# Editing a nanobody against a putative zinc ribbon protein

The target is a putative zinc ribbon domain-containing protein from Bacteroidota.

Target sequence: MKTTDMNICQNCGIPIRSMSDFGTYADGSANTDYCFDCYQDGLFTDHIITLEEKMARNIAIAQKLGMTRSKAHQMAKSKLRGLSRWHKSRKKVSSKKKEQGDT

Starting nanobody, numbered sequentially along the chain: QVQLQESGGGLVQAGGSLRLSCAASGYPFSNLLMGWYRQAPGKEREFVAAIDPIGITAYADSVKGRFTISRDNAKNTVYLQMNSLKPEDTAVYYCAALDVRYSSTAYWGQGTQVTVSS

Backbone model:
């Protein structure tokens, strides 16, 4: 994990420095793993469920800053490997199984 | 509305060192992907180095091992330490910023001239 000694949003990789900047569960209590912009009312705000989708978005953002695709890919890969939402499980199926589990 | 101000440019002999600074204001610095870019006369602007909010770095191949990007979140400042400078490093160096959470417009500084004499 690339984070060191502070709360780092495990979705987007920014430091979280204030209680008002944490994400919220559905009951309004703080989720200290995520920032407010990434996690609200118990849900991720981006609706992205796969590492590939998150990689593509991070690459596009870095390319807007003028990075080549190769360097953007390297940076995105290094960042996301250290974040628990994206590296916690190799299967990447957990967030949506509740919708399909009542057969 | 990120405001970026570069400093530290100047004239230096080949083999020498310079440290560029870029102070950011008007936006939460901890959210910013920060980068250094350069443009030599008659050439396209090219990527030099970038550092994300948690310290993950990337470098252009032409500067890797000679240049080091770093950030000081307490001072809202990103640095570029340039060692073993070559005449080919002569350019206007630009600081740039973009919020890692959004696909928004990148913000650019006005640039600082670095001239490496042989």
């Amino acid at each position: 994990m690339k984070t060191t000694d502070m709360n780092i949003c495990q979705n987007c990789g920014i430091p979280i420095r204030s209680m008002s900047d944490f994400g919220t569960y559905a009951d309004g209590s703080a989720n200290t793993d995520y920032c407010f912009d990434c996690y609200q009312d118990g849900l991720f705000t981006d609706h992205i469920i796969t590492l590939e989708e998150k990689m593509a978005r991070n690459i596009a953002i870095a390319q807007k800053l003028g990075m080549t695709r190769s360097k953007a890919h390297q940076m995105a890969k290094s960042k996301l490997r250290g974040l628990s939402r994206w590296h916690k499980s190799r299967k990447k199926v957990s967030s949506k199984k509740k919708e399909q589990g009542d057969t | 509305q990120v405001q970026l101000q570069e400093s530290g440019g100047g004239l230096v002999q080949a083999g020498g060192s310079l440290r560029l600074s870029c102070a950011a204001s008007g936006y939460p610095f901890s959210n910013l992907l920060m980068g250094w870019y350069r443009q030599a006369p008659g050439k396209e602007r090219e990527f030099v180095a970038a550092i994300d909010p948690i310290g993950i770095t990337a470098y252009a191949d032409s500067v890797k091992g000679r240049f080091t990007i770093s950030r000081d979140n307490a001072k809202n400042t990103v640095y570029l330490q340039m060692n073993s400078l070559k005449p080919e490093d002569t350019a206007v160096y630009y600081c740039a910023a973009l919020d890692v959470r959004y696909s928004s417009t990148a913000y650019w500084g006005q640039g600082t001239q670095v001239t490496v004499s042989s």

All structures and effects on binding here are computed, not measured.

## The face around target L65

Q: Would you expect L98F, in CDR3, to help this binder engage the target?

A: No, it should hinder engagement, by prediction. In the template, the best design so far, L98 rests against target I61 and K64. Phenylalanine leaves no reliable pose, perhaps because a rigid ring fits poorly against this helix.

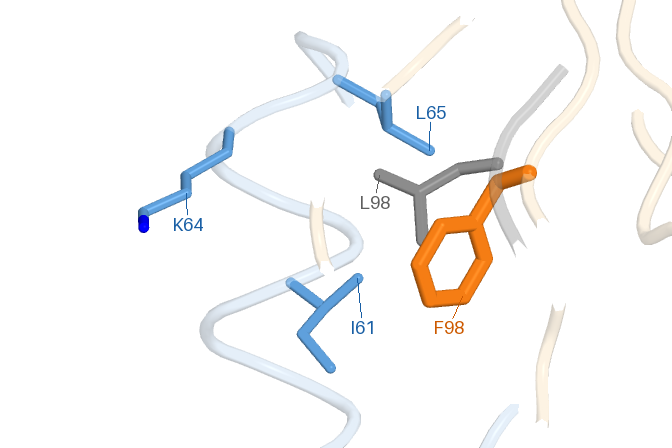
L98F beside target I61, K64 and L65, with the old side chain gray, the new one orange and target residues blue. Here and below, any dashes link polar atoms that lie close in one sampled model; some don't hold up in repeat predictions, and the text doesn't count them.

Q: Is G35M, in CDR1, bad news for binding?

A: Yes, predicted binding suffers. G35 only grazes target L65, and with methionine the complex cannot be modelled confidently. The space beside glycine may be too small to fill.

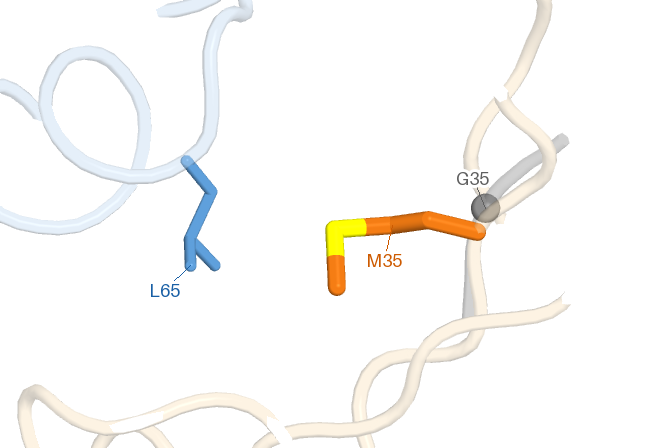
G35M beside target L65.

Q: If the binder carried A50L and Y59E in CDR2, plus Y102Q in CDR3, would it bind more strongly?

A: No, predicted binding weakens greatly. In the template, A50 meets target M67, the Y59 backbone hydrogen-bonds to target K71, and Y102 hydrogen-bonds to target D37. The variant has no dependable pose, and the blame cannot be divided among the edits.

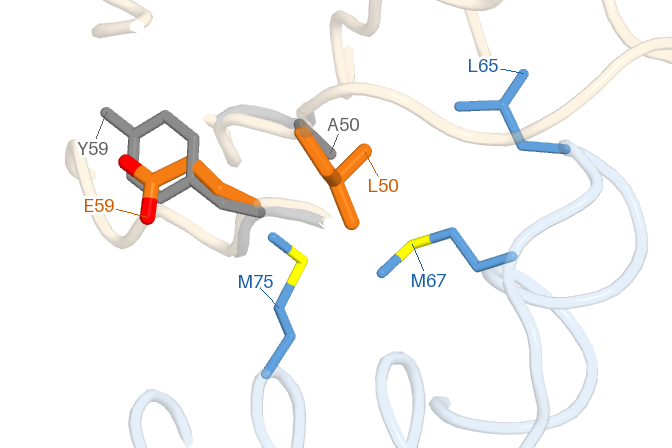
A50L and Y59E, laid onto the template's pose, with target L65, M67 and M75.

## The loops and their neighbouring helices

Q: Should S30D, in CDR1, help the binder engage?

A: Yes, it is predicted to help. Aspartate keeps serine's contact with target P15 and adds a salt bridge to target R17. That charge pairing probably outweighs the loss of binder N31's contact with target I14. This design becomes the template.

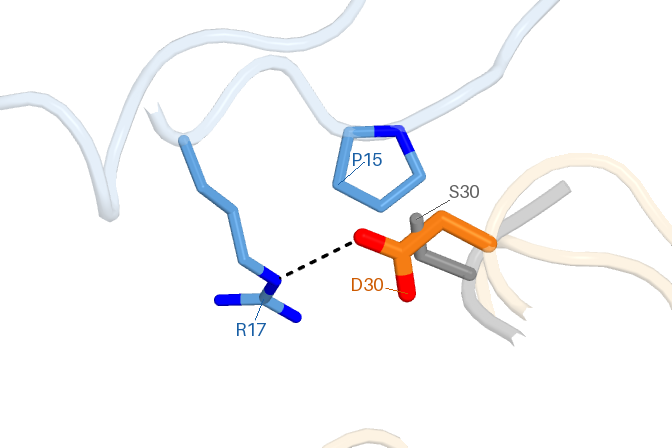
S30D with target P15 and R17.

Q: Does T105S, in CDR3, spell trouble?

A: No, it is neutral news for predicted binding. Threonine and serine both merely brush target K64, so the missing methyl group probably did little. The template stays.

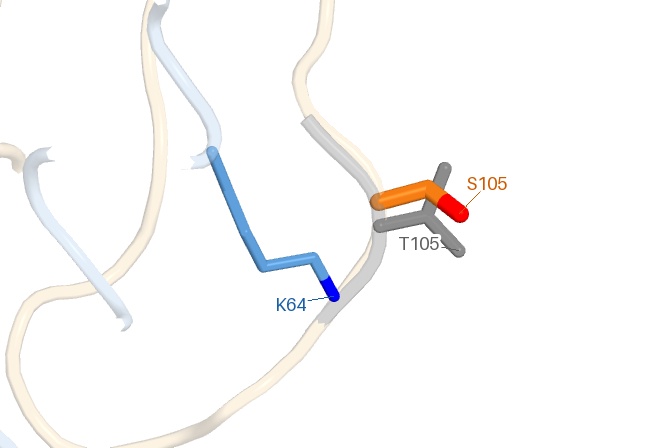
T105S near target K64.

Q: With P53F in CDR2 and L98H and R101Y in CDR3, would binding get stronger?

A: No, the computed binding is far weaker. P53 normally touches target I14, and L98 lies along target I61, K64 and L65. R101 meets target C12 and I14, forms a salt bridge with D37 and has a backbone hydrogen bond to R57. No convincing pose survives. Added aromatic bulk or the lost charge could be responsible.

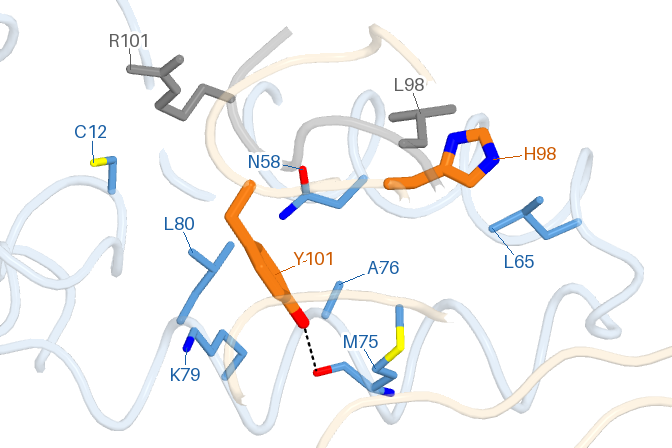
R101Y and L98H, with target residues including C12, N58, L65 and M75.

Q: Would you expect I56Y in CDR2 and A106I in CDR3 to help?

A: No, the pair should hinder modelled engagement. Position 56 keeps target K79 but trades M75 for S78. Position 106 reaches target K64 as well as L65, while binder L98 loses K64. The larger side chains may displace useful packing, though neither is tested alone.

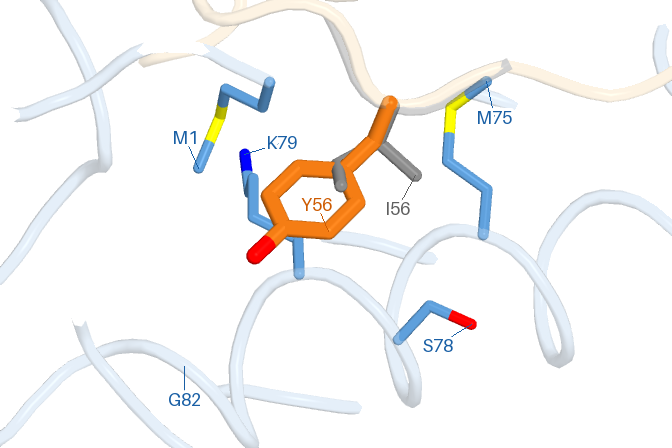
I56Y with target M75, S78, K79 and G82.

Q: Are I54Q in CDR2 and R101K in CDR3 bad news?

A: No, good news: predicted binding rises. I54 sat against target I8 and G13, whereas glutamine lies against K79 and L83 and hydrogen-bonds to the K79 backbone. K101 loses target C12 but retains I14, the D37 salt bridge and the backbone bond to R57. Binder V100 also picks up target I14. The new hydrogen bond is a plausible cause, but the credit is shared, and both edits enter the template.

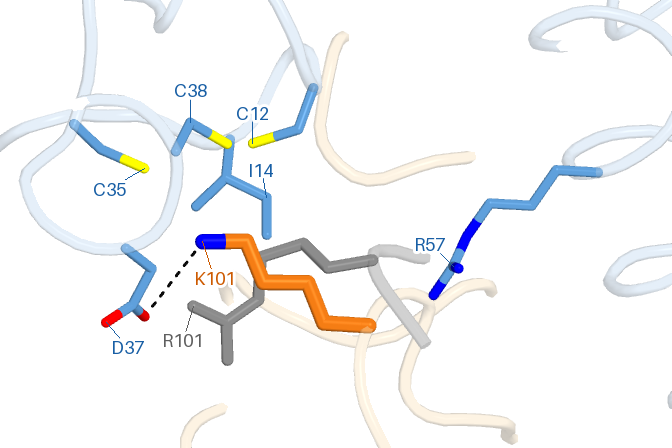
R101K with target C12, I14, D37 and R57.

## The base of CDR3 and the flank of CDR2

Q: If the binder carried A96D, at the start of CDR3, would its hold strengthen?

A: No, it is predicted to weaken sharply. Both alanine and aspartate contact target L65. A carboxylate pressed against leucine gives up water without gaining a charged partner, which is the likely cost.

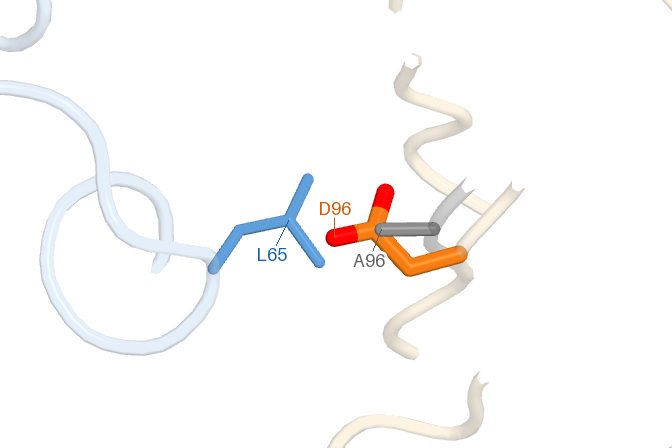
A96D against target L65.

Q: Should L98Q, in CDR3, help engagement?

A: No, predicted engagement seems unaffected. Glutamine keeps target I61 and L65 but lets go of K64. Elsewhere, binder D30 gains packing against target R17, while binder Q54 loses target K79 and binder V100 loses target I14. Position 98 apparently tolerates a flexible polar chain better than phenylalanine's ring. The template is unchanged.

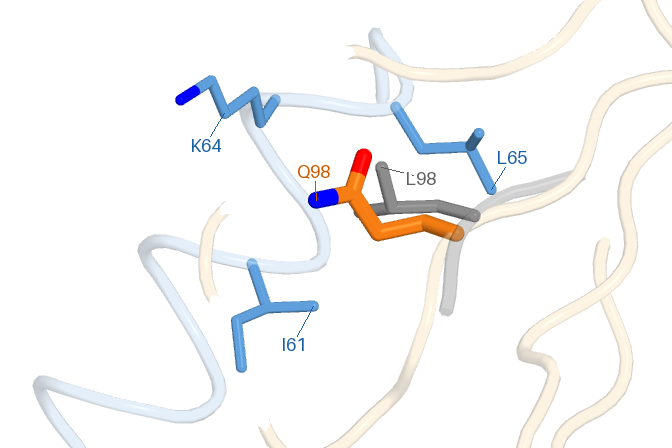
L98Q with target I61, K64 and L65.

Q: Is A58M, in CDR2, bad news?

A: No, it is neutral in the model. Alanine touches target M75, and methionine adds M67, K71 and Q74. Binder A50 also gains target M75, and binder Q54 gains a hydrogen bond to target K79. The extra contacts bring no clear benefit, so the edit is left behind.

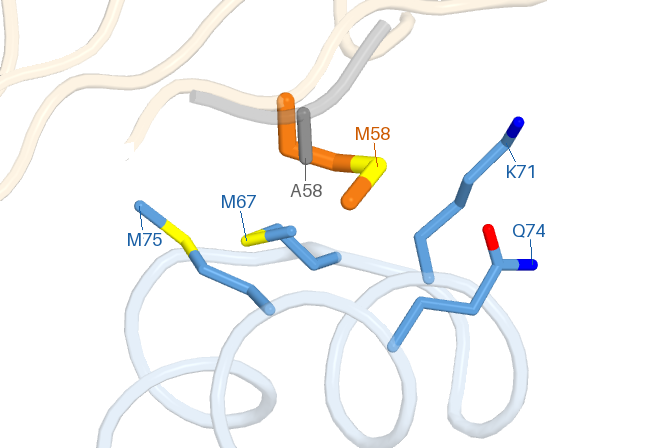
A58M with target M67, K71, Q74 and M75.

## CDR3 near target I14, and its CDR2 neighbours

Q: With V100I and T105D, both in CDR3, would binding strengthen?

A: No, it is predicted to stay about the same. Isoleucine rests on target I14 as valine does. T105 has no steady contact in this template, and aspartate only skims target K64, forming no salt bridge. Binder I56 gains target M75 and the binder S104 backbone bonds to target K64, yet the template stands.

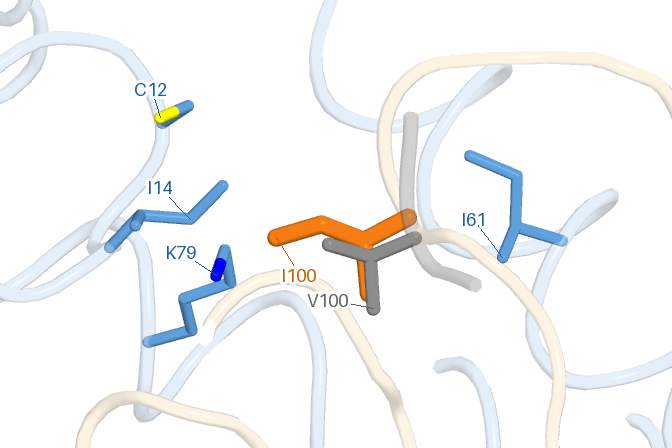
V100I with target C12, I14, I61 and K79.

Q: Would you expect V100I with Y102W, also in CDR3, to help?

A: No, modelled engagement seems unaffected. I100 now reaches target I61 as well as I14, and binder D30 packs against target R17. Tryptophan, however, drops tyrosine's hydrogen bond to target D37, and binder K101 loses its backbone bond to target R57. Gains and losses may cancel, and neither edit is kept.

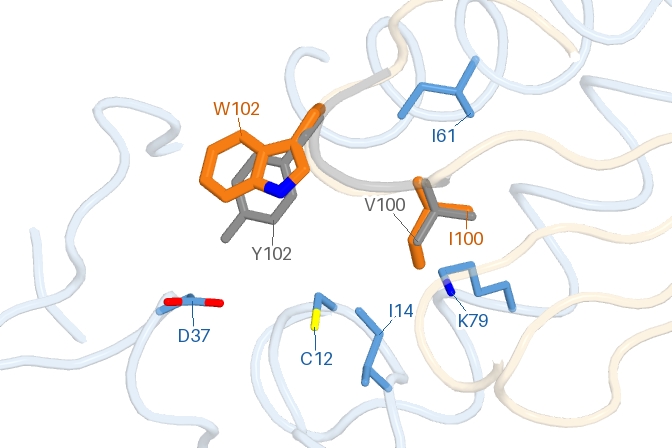
V100I and Y102W with target I14, D37 and I61.

Q: And V100R, is that bad news?

A: Yes, predicted binding suffers badly. Valine sits on target I14, while arginine yields no trustworthy pose. A long, charged chain probably suits this greasy spot much less than valine or isoleucine does.

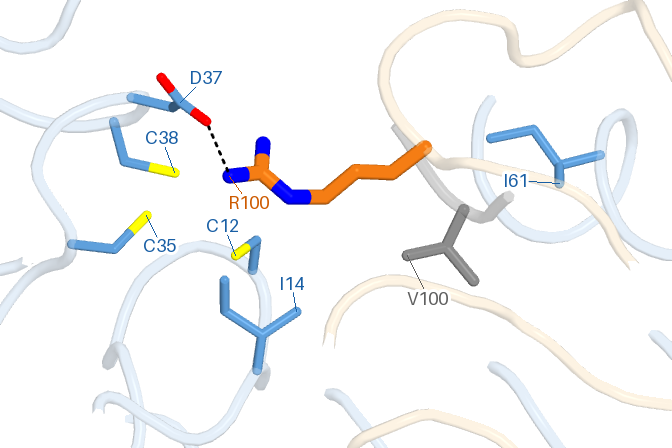
V100R with target C12, I14, D37 and I61.

Q: If the binder carried I51H in CDR2, with L98I and V100I in CDR3, would it bind more strongly?

A: Yes, predicted binding gets stronger. Each position keeps its partners on the target: 51 grazes M75, 98 covers I61, K64 and L65, and 100 meets I14. Binder Q54 adds a hydrogen bond to target K79, and binder I56 gains target M75. Similar gains appeared in neutral rounds, so the contacts do not really explain this result. All three edits join the template.

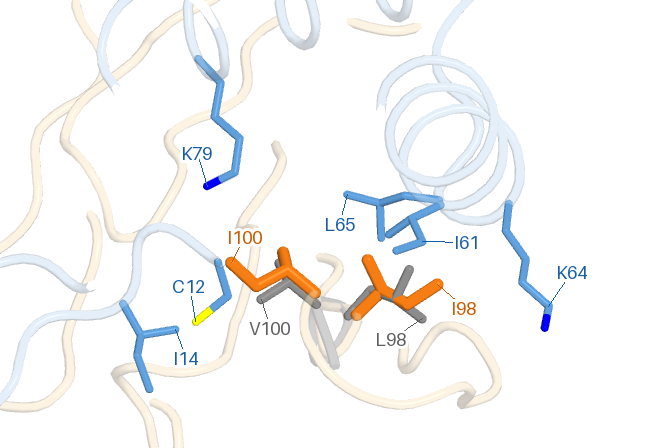
L98I and V100I with target I14, I61, K64 and L65.

Q: Should Q54V in CDR2 and K101R in CDR3 help engagement?

A: No, they are predicted to hinder it. Valine still touches target G13 and K79, but loses L83 and cannot supply glutamine's hydrogen bonds to K79. Arginine keeps the salt bridge to target D37, but loses packing against it and the backbone bond to target R57. Binder D52 gains packing on target K79 and binder S103 bonds to target K64, while the binder's own K64 nears the like-charged target K71. Lost hydrogen bonding may matter most, though the edits are never separated. The template stays.

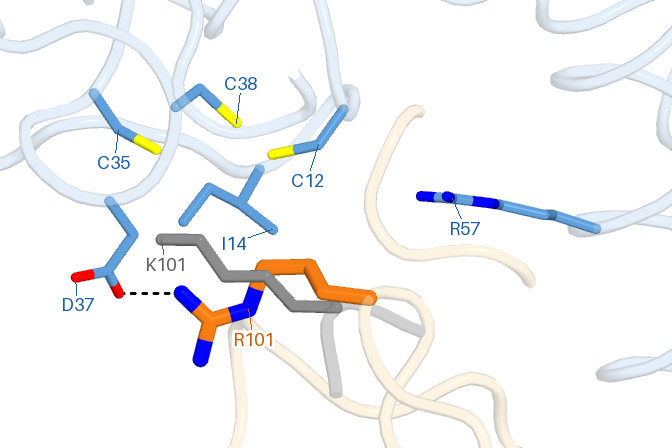
K101R with target C12, I14, D37 and R57.

## The whole interface

The best design carries S30D, I51H, I54Q, L98I, V100I and R101K. Its interface is modelled with confidence, and its predicted binding is far better than the start's.

Final sequence: QVQLQESGGGLVQAGGSLRLSCAASGYPFDNLLMGWYRQAPGKEREFVAAHDPQGITAYADSVKGRFTISRDNAKNTVYLQMNSLKPEDTAVYYCAAIDIKYSSTAYWGQGTQVTVSS

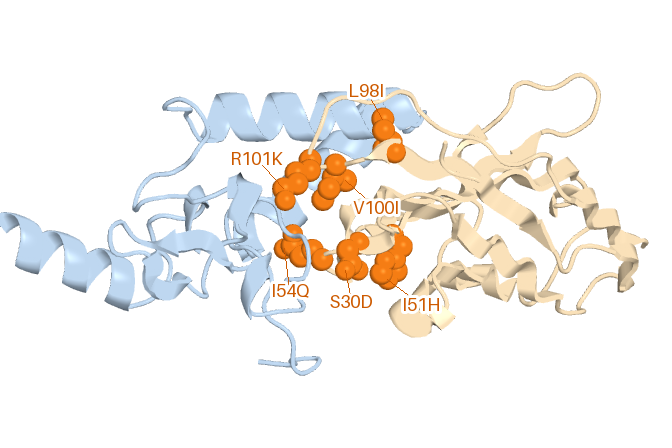
The final complex, with the target pale blue, the binder pale orange and side chains that differ from the start as orange spheres.

Q: What does this target want from a binder?

A: The predictions favor a close, largely nonpolar fit around target L65, supplied by binder L33, Y37, A96, I98 and A106. Binder F47 and A50 cover target M67, and binder I56 lies along target M75 to K79. Binder positions 35 and 96 do best small, 98 without a ring, and 100 with valine or isoleucine against target I14.

Around that core, the predictions favor matched charges: binder D30 with target R17, D52 with K79, D61 with K71, and K101 with D37. Of these, only D30 is shown to help by a lone edit. The favored designs pair K101 with Q54, which hydrogen-bonds to target K79.

The predictions argue against placing charge on the hydrophobic patches or adding bulk beside target L65. Simply touching more of the target, as methionine at binder position 58 does, brings no predicted gain.